Interviewer: The target is a bacterial Pleckstrin homology domain-containing protein from Actinomycetota, possibly just one domain of it. The site spans a helix and nearby strands and loops, mixing hydrophobic side chains with arginines.

The target sequence is: MATITLHDGILAVRFTRFEKLAGLVRDLAVPVSSIVAARVEPDGLRAVRGLRAPGLGLPFVRKIGTWRSRAGSSLVSVRRGQPALVLNLTGAKYRQVVVGLDDPASYVDRLQV

The starting design, a two-helix minibinder of 63 residues, is: HENITEEELLRMMKQLIDSFTDFVQRLRNSGLSSEEKKEALEEFMELFPEFYEVVLDYLERNQ

Co-folded model of the target and the binder:
Amino acid sequence: MATITLHDGILAVRFTRFEKLAGLVRDLAVPVSSIVAARVEPDGLRAVRGLRAPGLGLPFVRKIGTWRSRAGSSLVSVRRGQPALVLNLTGAKYRQVVVGLDDPASYVDRLQV
Amino acid sequence: HENITEEELLRMMKQLIDSFTDFVQRLRNSGLSSEEKKEALEEFMELFPEFYEVVLDYLERNQ
Repeated sequence: MATITLHDGILAVRFTRFEKLAGLVRDLAVPVSSIVAARVEPDGLRAVRGLRAPGLGLPFVRKIGTWRSRAGSSLVSVRRGQPALVLNLTGAKYRQVVVGLDDPASYVDRLQV
Repeated sequence: HENITEEELLRMMKQLIDSFTDFVQRLRNSGLSSEEKKEALEEFMELFPEFYEVVLDYLERNQ
């Protein structure tokens, strides 16, 4: 399962080896200052919009990879039955990050500081 | 997502098989240790019980 850390003004998303290979994704690090919105999506699979780039896209089970839209690219790792942290970014490679976590609300609280 | 059709179910099974094939090839070419490969494969294998639950939901909704 992907993990998020907040340290020295940097938010980092780390993927497991499975996620990197199945989703063709790499770890991401962005300045907290680049995060313009954060919210919880109760159903992470429903938070994903756009056209899937090569990766893992099982609509009702698991989505890992990059989704592209007119608004930009989303970096995604979500699964059935799990809520997700949704981050909107500015000035970064991705416009959005959507990551399933056990407690995404705790990160929303921490990012508001 | 709550009301999967039979066509979507069959398409998803094909996607799961294709994804497994691609994943195994990437795992072989990864340079990971045997233990790292085992751990990654175990995580992939967790997708199958989830797919099983989707099939059960389909069967319940379609008699």

Designer: Every structure and binding outcome here is a computed prediction, with no measurement behind it.

Interviewer: Can I order the binder mutant A40L, E43Y, L47D without worrying about losing binding?

Designer: No, predicted binding drops far below the start. Binder Asp47 gains salt bridges to target Arg62 and Arg79, but Tyr43 lacks Glu43's hydrogen bonds to target Thr16 and the Met1 backbone. Leu40 also puts more bulk against target Arg17 and Phe18, which may crowd them.

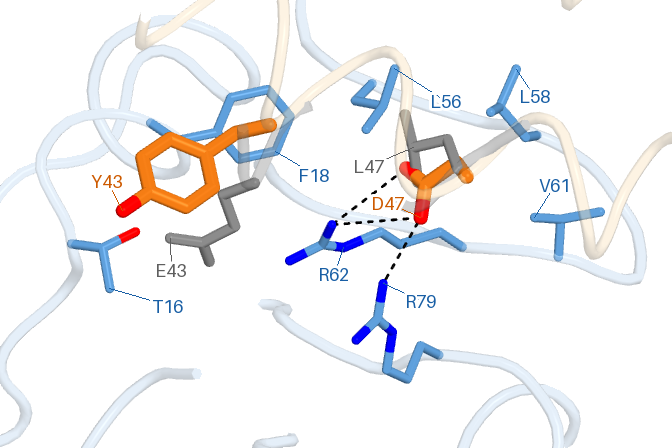
L47D and E43Y near target Thr16, Phe18, Arg62 and Arg79, with old side chains gray, new ones orange and target residues blue. Dashes in these pictures mark polar contacts in a single prediction; the text counts only contacts that most of the models share.

Interviewer: Is I4P, L47V, E50D likely to strengthen binding?

Designer: Yes, it is predicted to, and this becomes the running best. Binder Pro4 and Val47 keep their predecessors' contacts with target Phe60 and Arg62. Where Glu50 lies against target Val61, the shorter Asp50 pairs with target Arg79, as binder Glu46 now does too. Binder Phe51 and Val54 gain contacts with target Val61 and Arg80. Better charge pairing and packing may both contribute.

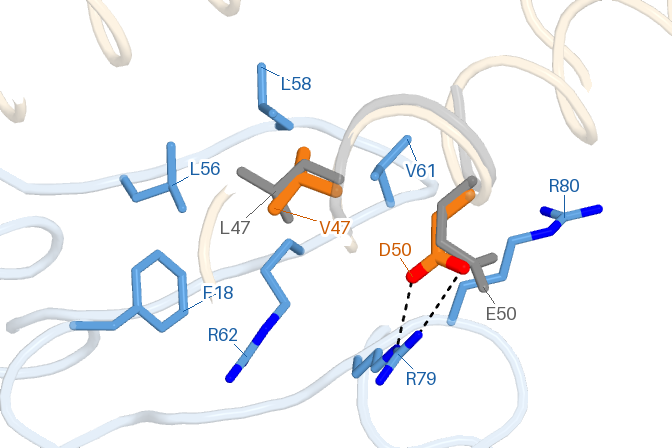
L47V and E50D near target Val61, Arg62, Arg79 and Arg80.

Interviewer: Is the effect of N3H, M12I, F51Y on affinity positive, negative, or null?

Designer: Positive in the prediction, so these substitutions also carry forward. Binder residue 3 still only grazes target Phe60, Ile12 takes over methionine's place against target Pro59 and Phe60, and Tyr51 stays on target Val61. Binder Val47 leaves target Arg62. These contacts don't explain the gain.

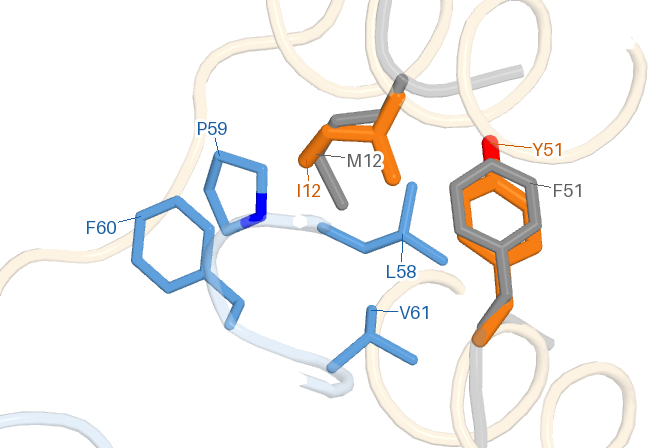
M12I and F51Y near target Pro59, Phe60 and Val61.

Interviewer: Should F23Y, E36D, E53V be considered a gain-of-binding mutant?

Designer: No, it shows a large predicted loss and cannot be placed reliably on the target. In the running best, binder Phe23 sits among target Phe18, Leu21 and Ala22. An added hydroxyl may be costly in that greasy patch, though the other substitutions could contribute.

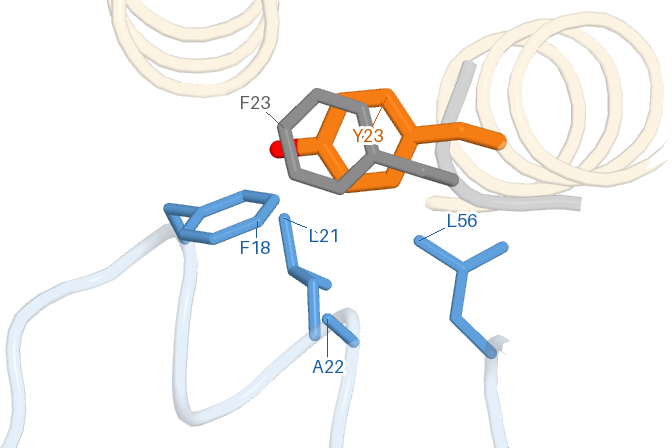
F23Y near target Phe18, Leu21, Ala22 and Leu56.

Interviewer: Can I order L27F, A40Y, E43D and expect to keep binding?

Designer: No, expect a steep drop, with no dependable bound structure. Binder Ala40, in the second helix, lies against target Arg17 and Phe18, where a tyrosine ring plausibly won't fit. Phe27 also adds bulk near target Leu21, and Asp43 shortens a hydrogen-bonding side chain.

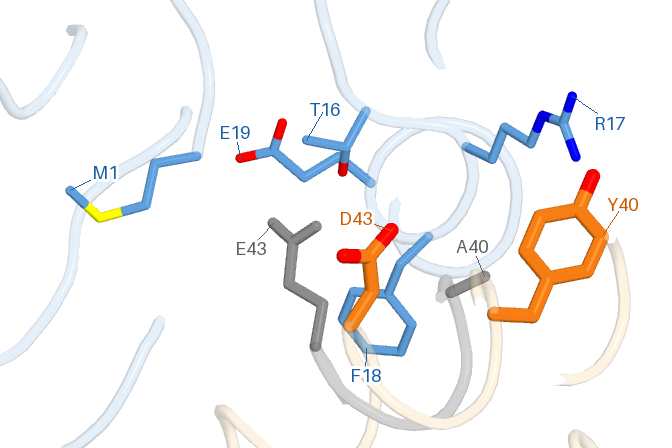
E43D and A40Y near target Thr16, Arg17 and Phe18.

Interviewer: Is A40S, F44Y, E46I likely to strengthen binding?

Designer: No, it is predicted to weaken it greatly. Binder residues 40 and 44 both stay on target Phe18 but lose target Arg17 and Ala22, respectively. Ile46 cannot keep the salt bridge to target Arg79. The new hydroxyls may suit the surroundings of Phe18 poorly.

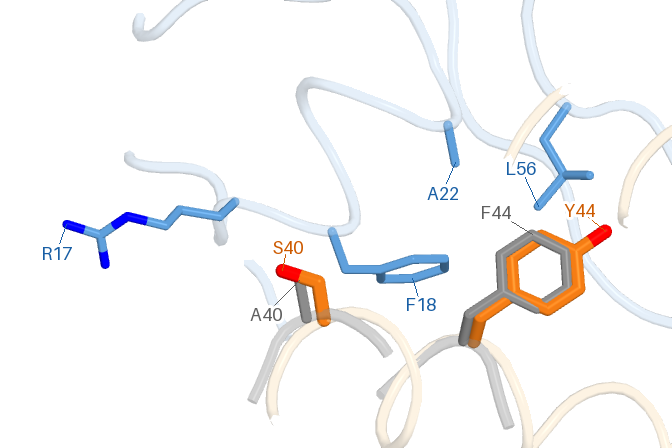
A40S and F44Y near target Arg17, Phe18 and Ala22.

Interviewer: Is the effect of Q15I, L32A, E36Y positive, negative, or null?

Designer: Strongly negative, as modelled. Binder Ile15 touches target Leu58 but cannot make glutamine's hydrogen bond to the target Gly57 backbone. Target Arg17 loses both its packing with binder Leu32 and its salt bridge with Glu36, so separate parts of the interface suffer together.

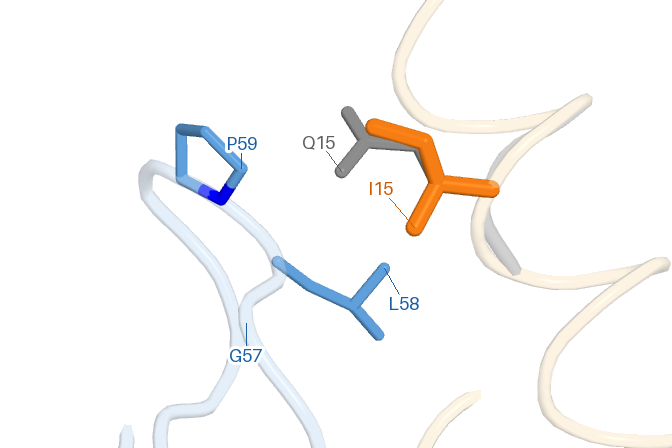
Q15I near target Gly57, Leu58 and Pro59.

Interviewer: Does P4I, R26Y, D50E count as a gain-of-binding mutant?

Designer: No, computed binding falls sharply and the binder's placement is uncertain. Two substitutions simply restore starting residues, which casts suspicion on R26Y. Binder Arg26 lies along target Leu21 and Leu24 and hydrogen bonds to the Leu21 backbone, a combination a rigid ring may not reproduce.

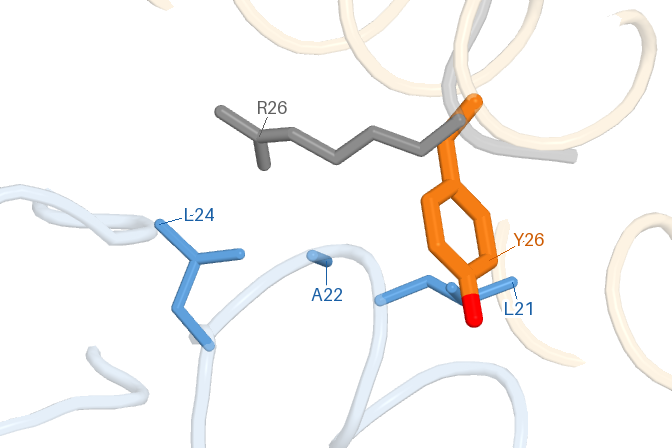
R26Y overlaid on the earlier design's pose, near target Leu21, Ala22 and Leu24.

Interviewer: Can I order I12T, F44Y, E46L without risking binding?

Designer: No, binding is expected to drop. The smaller, polar Thr12 only skims target Pro59 and Phe60, which isoleucine rests against. Binder Tyr44 again loses target Ala22, and Leu46 gives up the bridge to target Arg79. New contacts, including binder Glu8 on target Phe60, apparently don't compensate.

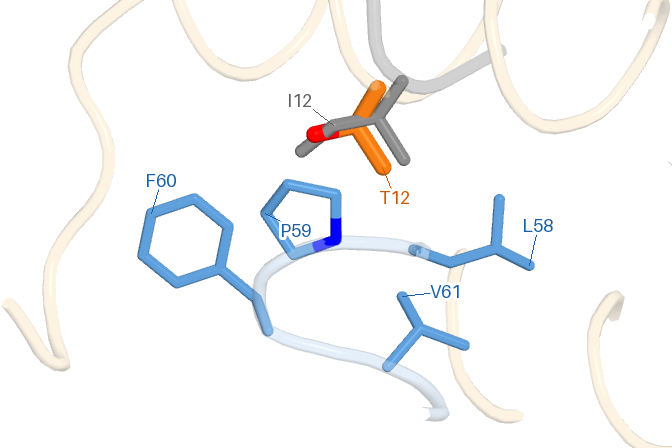
I12T near target Leu58, Pro59, Phe60 and Val61.

Interviewer: Is E2N, Q15E, D22A likely to strengthen binding?

Designer: No, it is predicted to be about neutral, and the running best stays. Binder Glu15 trades the hydrogen bond to target Gly57 for a salt bridge to target Arg52 and contact with Leu58. Binder Asn2 hydrogen bonds to target Arg46, while residue 22 remains outside the interface. Gains and losses may cancel.

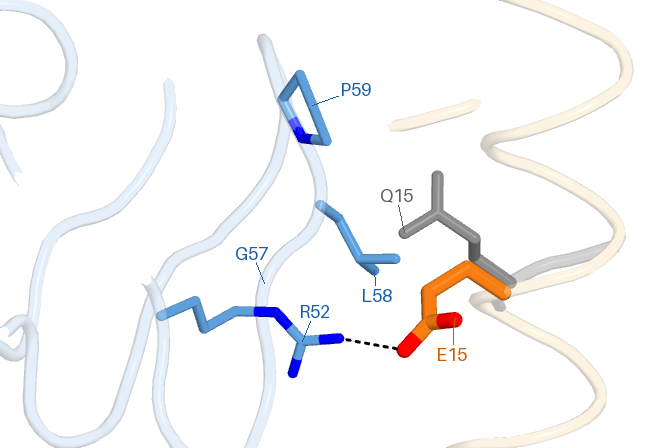
Q15E near target Arg52, Gly57 and Leu58.

Interviewer: Is the effect of I12V, L16R, E36S positive, negative, or null?

Designer: Very negative in the prediction, with no trustworthy complex to inspect. Binder Leu16, in the first helix, normally meets target Leu58, and arginine would bring a charge into that hydrophobic contact. Val12 also offers less surface, and Ser36 cannot form the salt bridge to target Arg17.

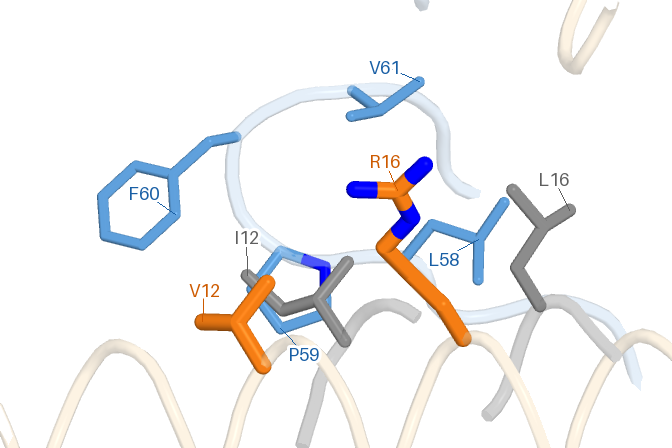
I12V and L16R near target Leu58, Pro59 and Phe60.

Interviewer: Should R26L, E43Q, E46D be considered a gain-of-binding mutant?

Designer: No, it loses a great deal of modelled binding. Binder Leu26 still touches target Leu21 but loses Leu24, and its side chain cannot donate arginine's hydrogen bond. Binder Gln43 keeps the bond to target Thr16 but not Met1, and the shorter Asp46 hardly reaches target Arg79.

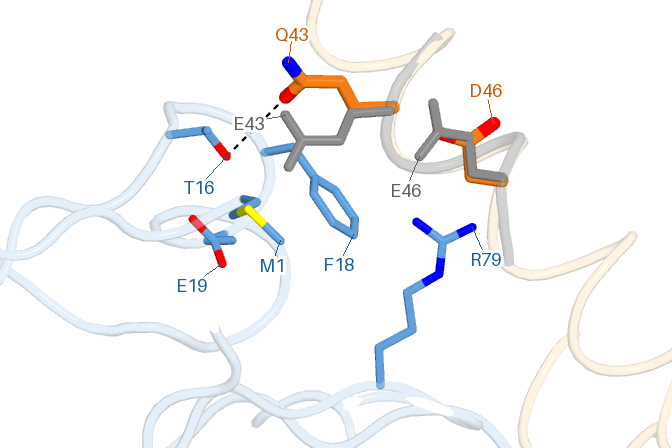
E43Q and E46D near target Met1, Thr16 and Arg79.

Interviewer: Can I order H1R, E43D, F44L without worrying about binding?

Designer: No, predicted binding is much weaker, and no convincing arrangement emerges. Binder His1 is peripheral, whereas Glu43 and Phe44 both rest on target Phe18, with Phe44 also reaching target Ala22. Leucine may fail to fill the ring's space, though its effect isn't isolated.

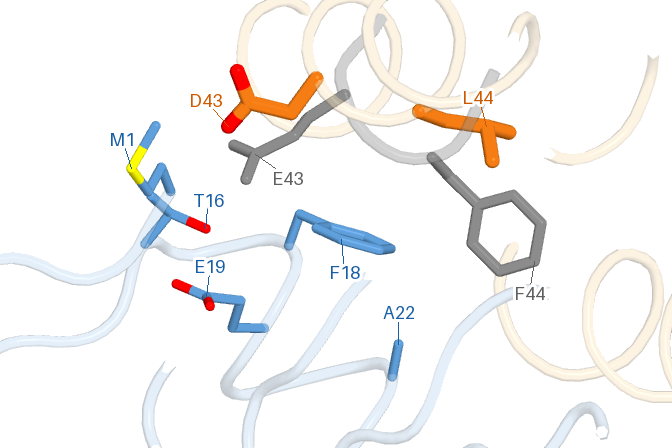
E43D and F44L overlaid on the earlier design's pose, near target Thr16, Phe18 and Ala22.

Interviewer: Is P4R, Q15F, Y51V likely to strengthen binding?

Designer: No, it is expected to weaken it. Binder Arg4 stays on target Phe60 but brings positive charge near target Arg80. Phe15 exchanges the hydrogen bond to target Gly57 for contact with Pro59, and Val51 keeps target Val61. Packing shifts elsewhere too, so repulsion is only one possible cause.

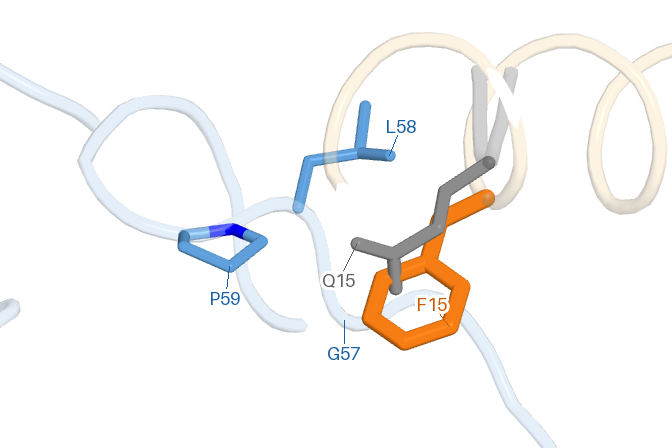
Q15F near target Gly57, Leu58 and Pro59.

Interviewer: Is the effect of P4A, A40W, F44M positive, negative, or null?

Designer: Heavily negative, as computed, and the binding geometry is unresolved. Tryptophan probably overfills binder Ala40's space beside target Arg17 and Phe18, while Met44 removes an aromatic partner of that same Phe18. Ala4 may also offer less to target Phe60.

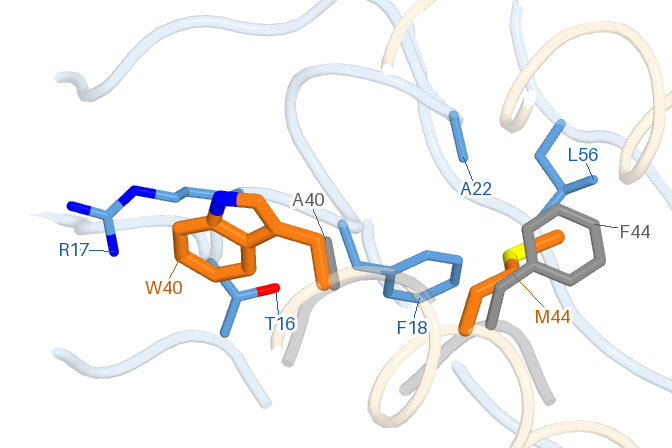
A40W and F44M overlaid on the earlier design's pose, near target Arg17, Phe18 and Ala22.

Interviewer: Would you call H1M, F44Y, E46V a gain-of-binding mutant?

Designer: No, it loses predicted binding. Binder Met1 makes no lasting contact, Tyr44 loses target Ala22, and Val46 cannot pair with target Arg79. Each F44Y mutant so far also removes binder Glu46, so the added hydroxyl and the missing charge can't be separated.

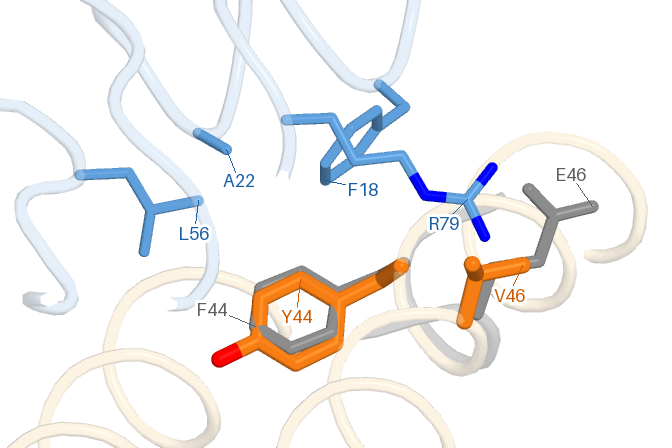
F44Y and E46V near target Phe18, Ala22 and Arg79.

Interviewer: Can I order F23Y, E46N, D57W and expect binding to hold?

Designer: No, expect a large drop. Binder Tyr23 contacts target Leu56 in place of Ala22, and binder Ala40 comes away from target Arg17 and Phe18, suggesting a disturbed hydrophobic patch. Asn46 and Trp57 also forfeit salt bridges to target Arg79 and Arg80.

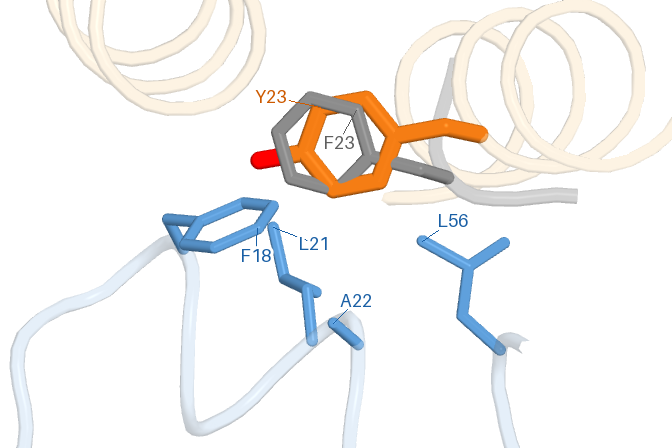
F23Y beside target Phe18, Leu21, Ala22 and Leu56.

Interviewer: Is L32E, A40N, E53P likely to strengthen binding?

Designer: No, modelled binding is far weaker, even though binder Glu32 replaces packing with a salt bridge to target Arg17. Asn40 loses that arginine, and binder Glu43 loses its hydrogen bonds to target Met1 and Thr16. Pro53, lacking a backbone NH, may also distort the second helix.

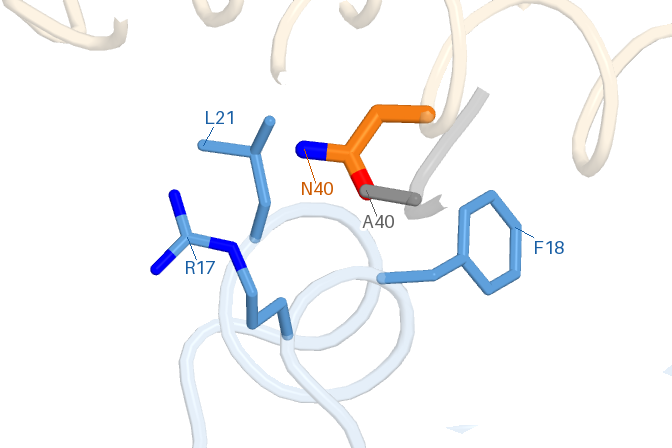
A40N near target Arg17, Phe18 and Leu21.

Interviewer: Is the effect of E36K, E43D, D50L positive, negative, or null?

Designer: Roughly null in the prediction, so it isn't carried forward. Binder Lys36 puts like charge beside target Arg17, Asp43 keeps only target Phe18, and residues 46 and 50 lose their salt bridges to target Arg79. Leu50 does lie against that arginine, and binder Glu53 pairs with target Arg80, but the contacts don't fully explain such tolerance.

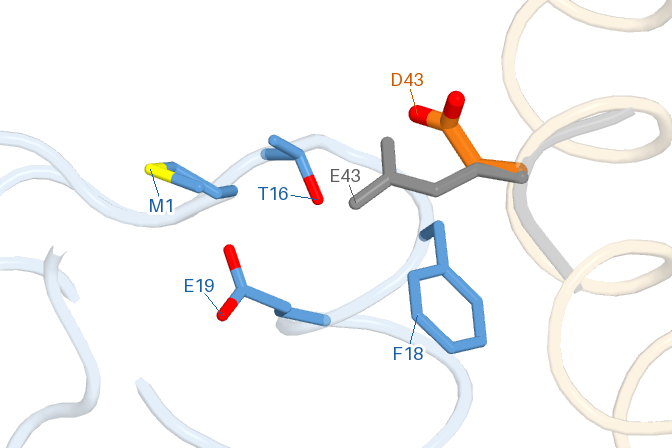
E43D near target Met1, Thr16, Phe18 and Glu19.

Interviewer: Which design comes out best overall?

Designer: The one carrying I4P, L47V and E50D together with N3H, M12I and F51Y. It is predicted to bind better than the start, with a confidently modelled interface.

Its sequence is: HEHPTEEELLRIMKQLIDSFTDFVQRLRNSGLSSEEKKEALEEFMEVFPDYYEVVLDYLERNQ

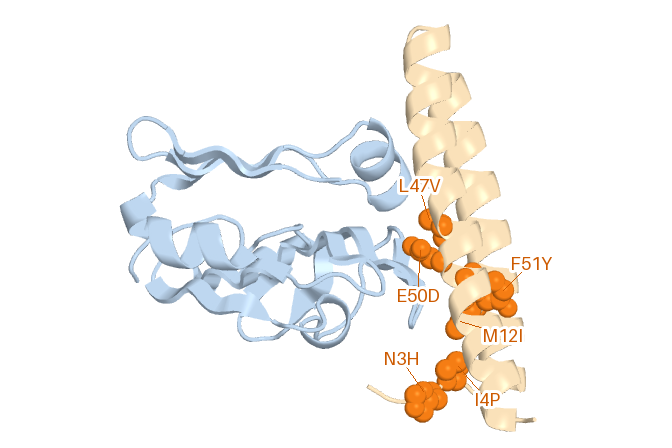
The whole final complex, with the target pale blue, the binder pale orange and side chains that differ from the start as orange spheres.

Interviewer: What does this target want from a binder?

Designer: The substitutions come in groups, so each position's role is an inference. The predictions favor hydrophobic cover for the target helix around Phe18, using binder Phe23, Phe44 and a small Ala40, with Arg26 bonding to the target Leu21 backbone. Along target Leu58 to Val61, they favor nonpolar or aromatic surfaces from binder Pro4, Ile12, Leu16 and Tyr51, plus a polar glutamine or glutamate at 15.

Binder acids at 36, 46, 50 and 57 complement target Arg17, Arg79 and Arg80. Yet the bridges from 36, 46 and 50, like Glu43's hydrogen bonds, can disappear with little net change in predicted binding. The predictions argue more consistently against larger or polar residues at binder position 40, replacing Phe23, Arg26 or Phe44, and putting polarity or charge at 12 or 16.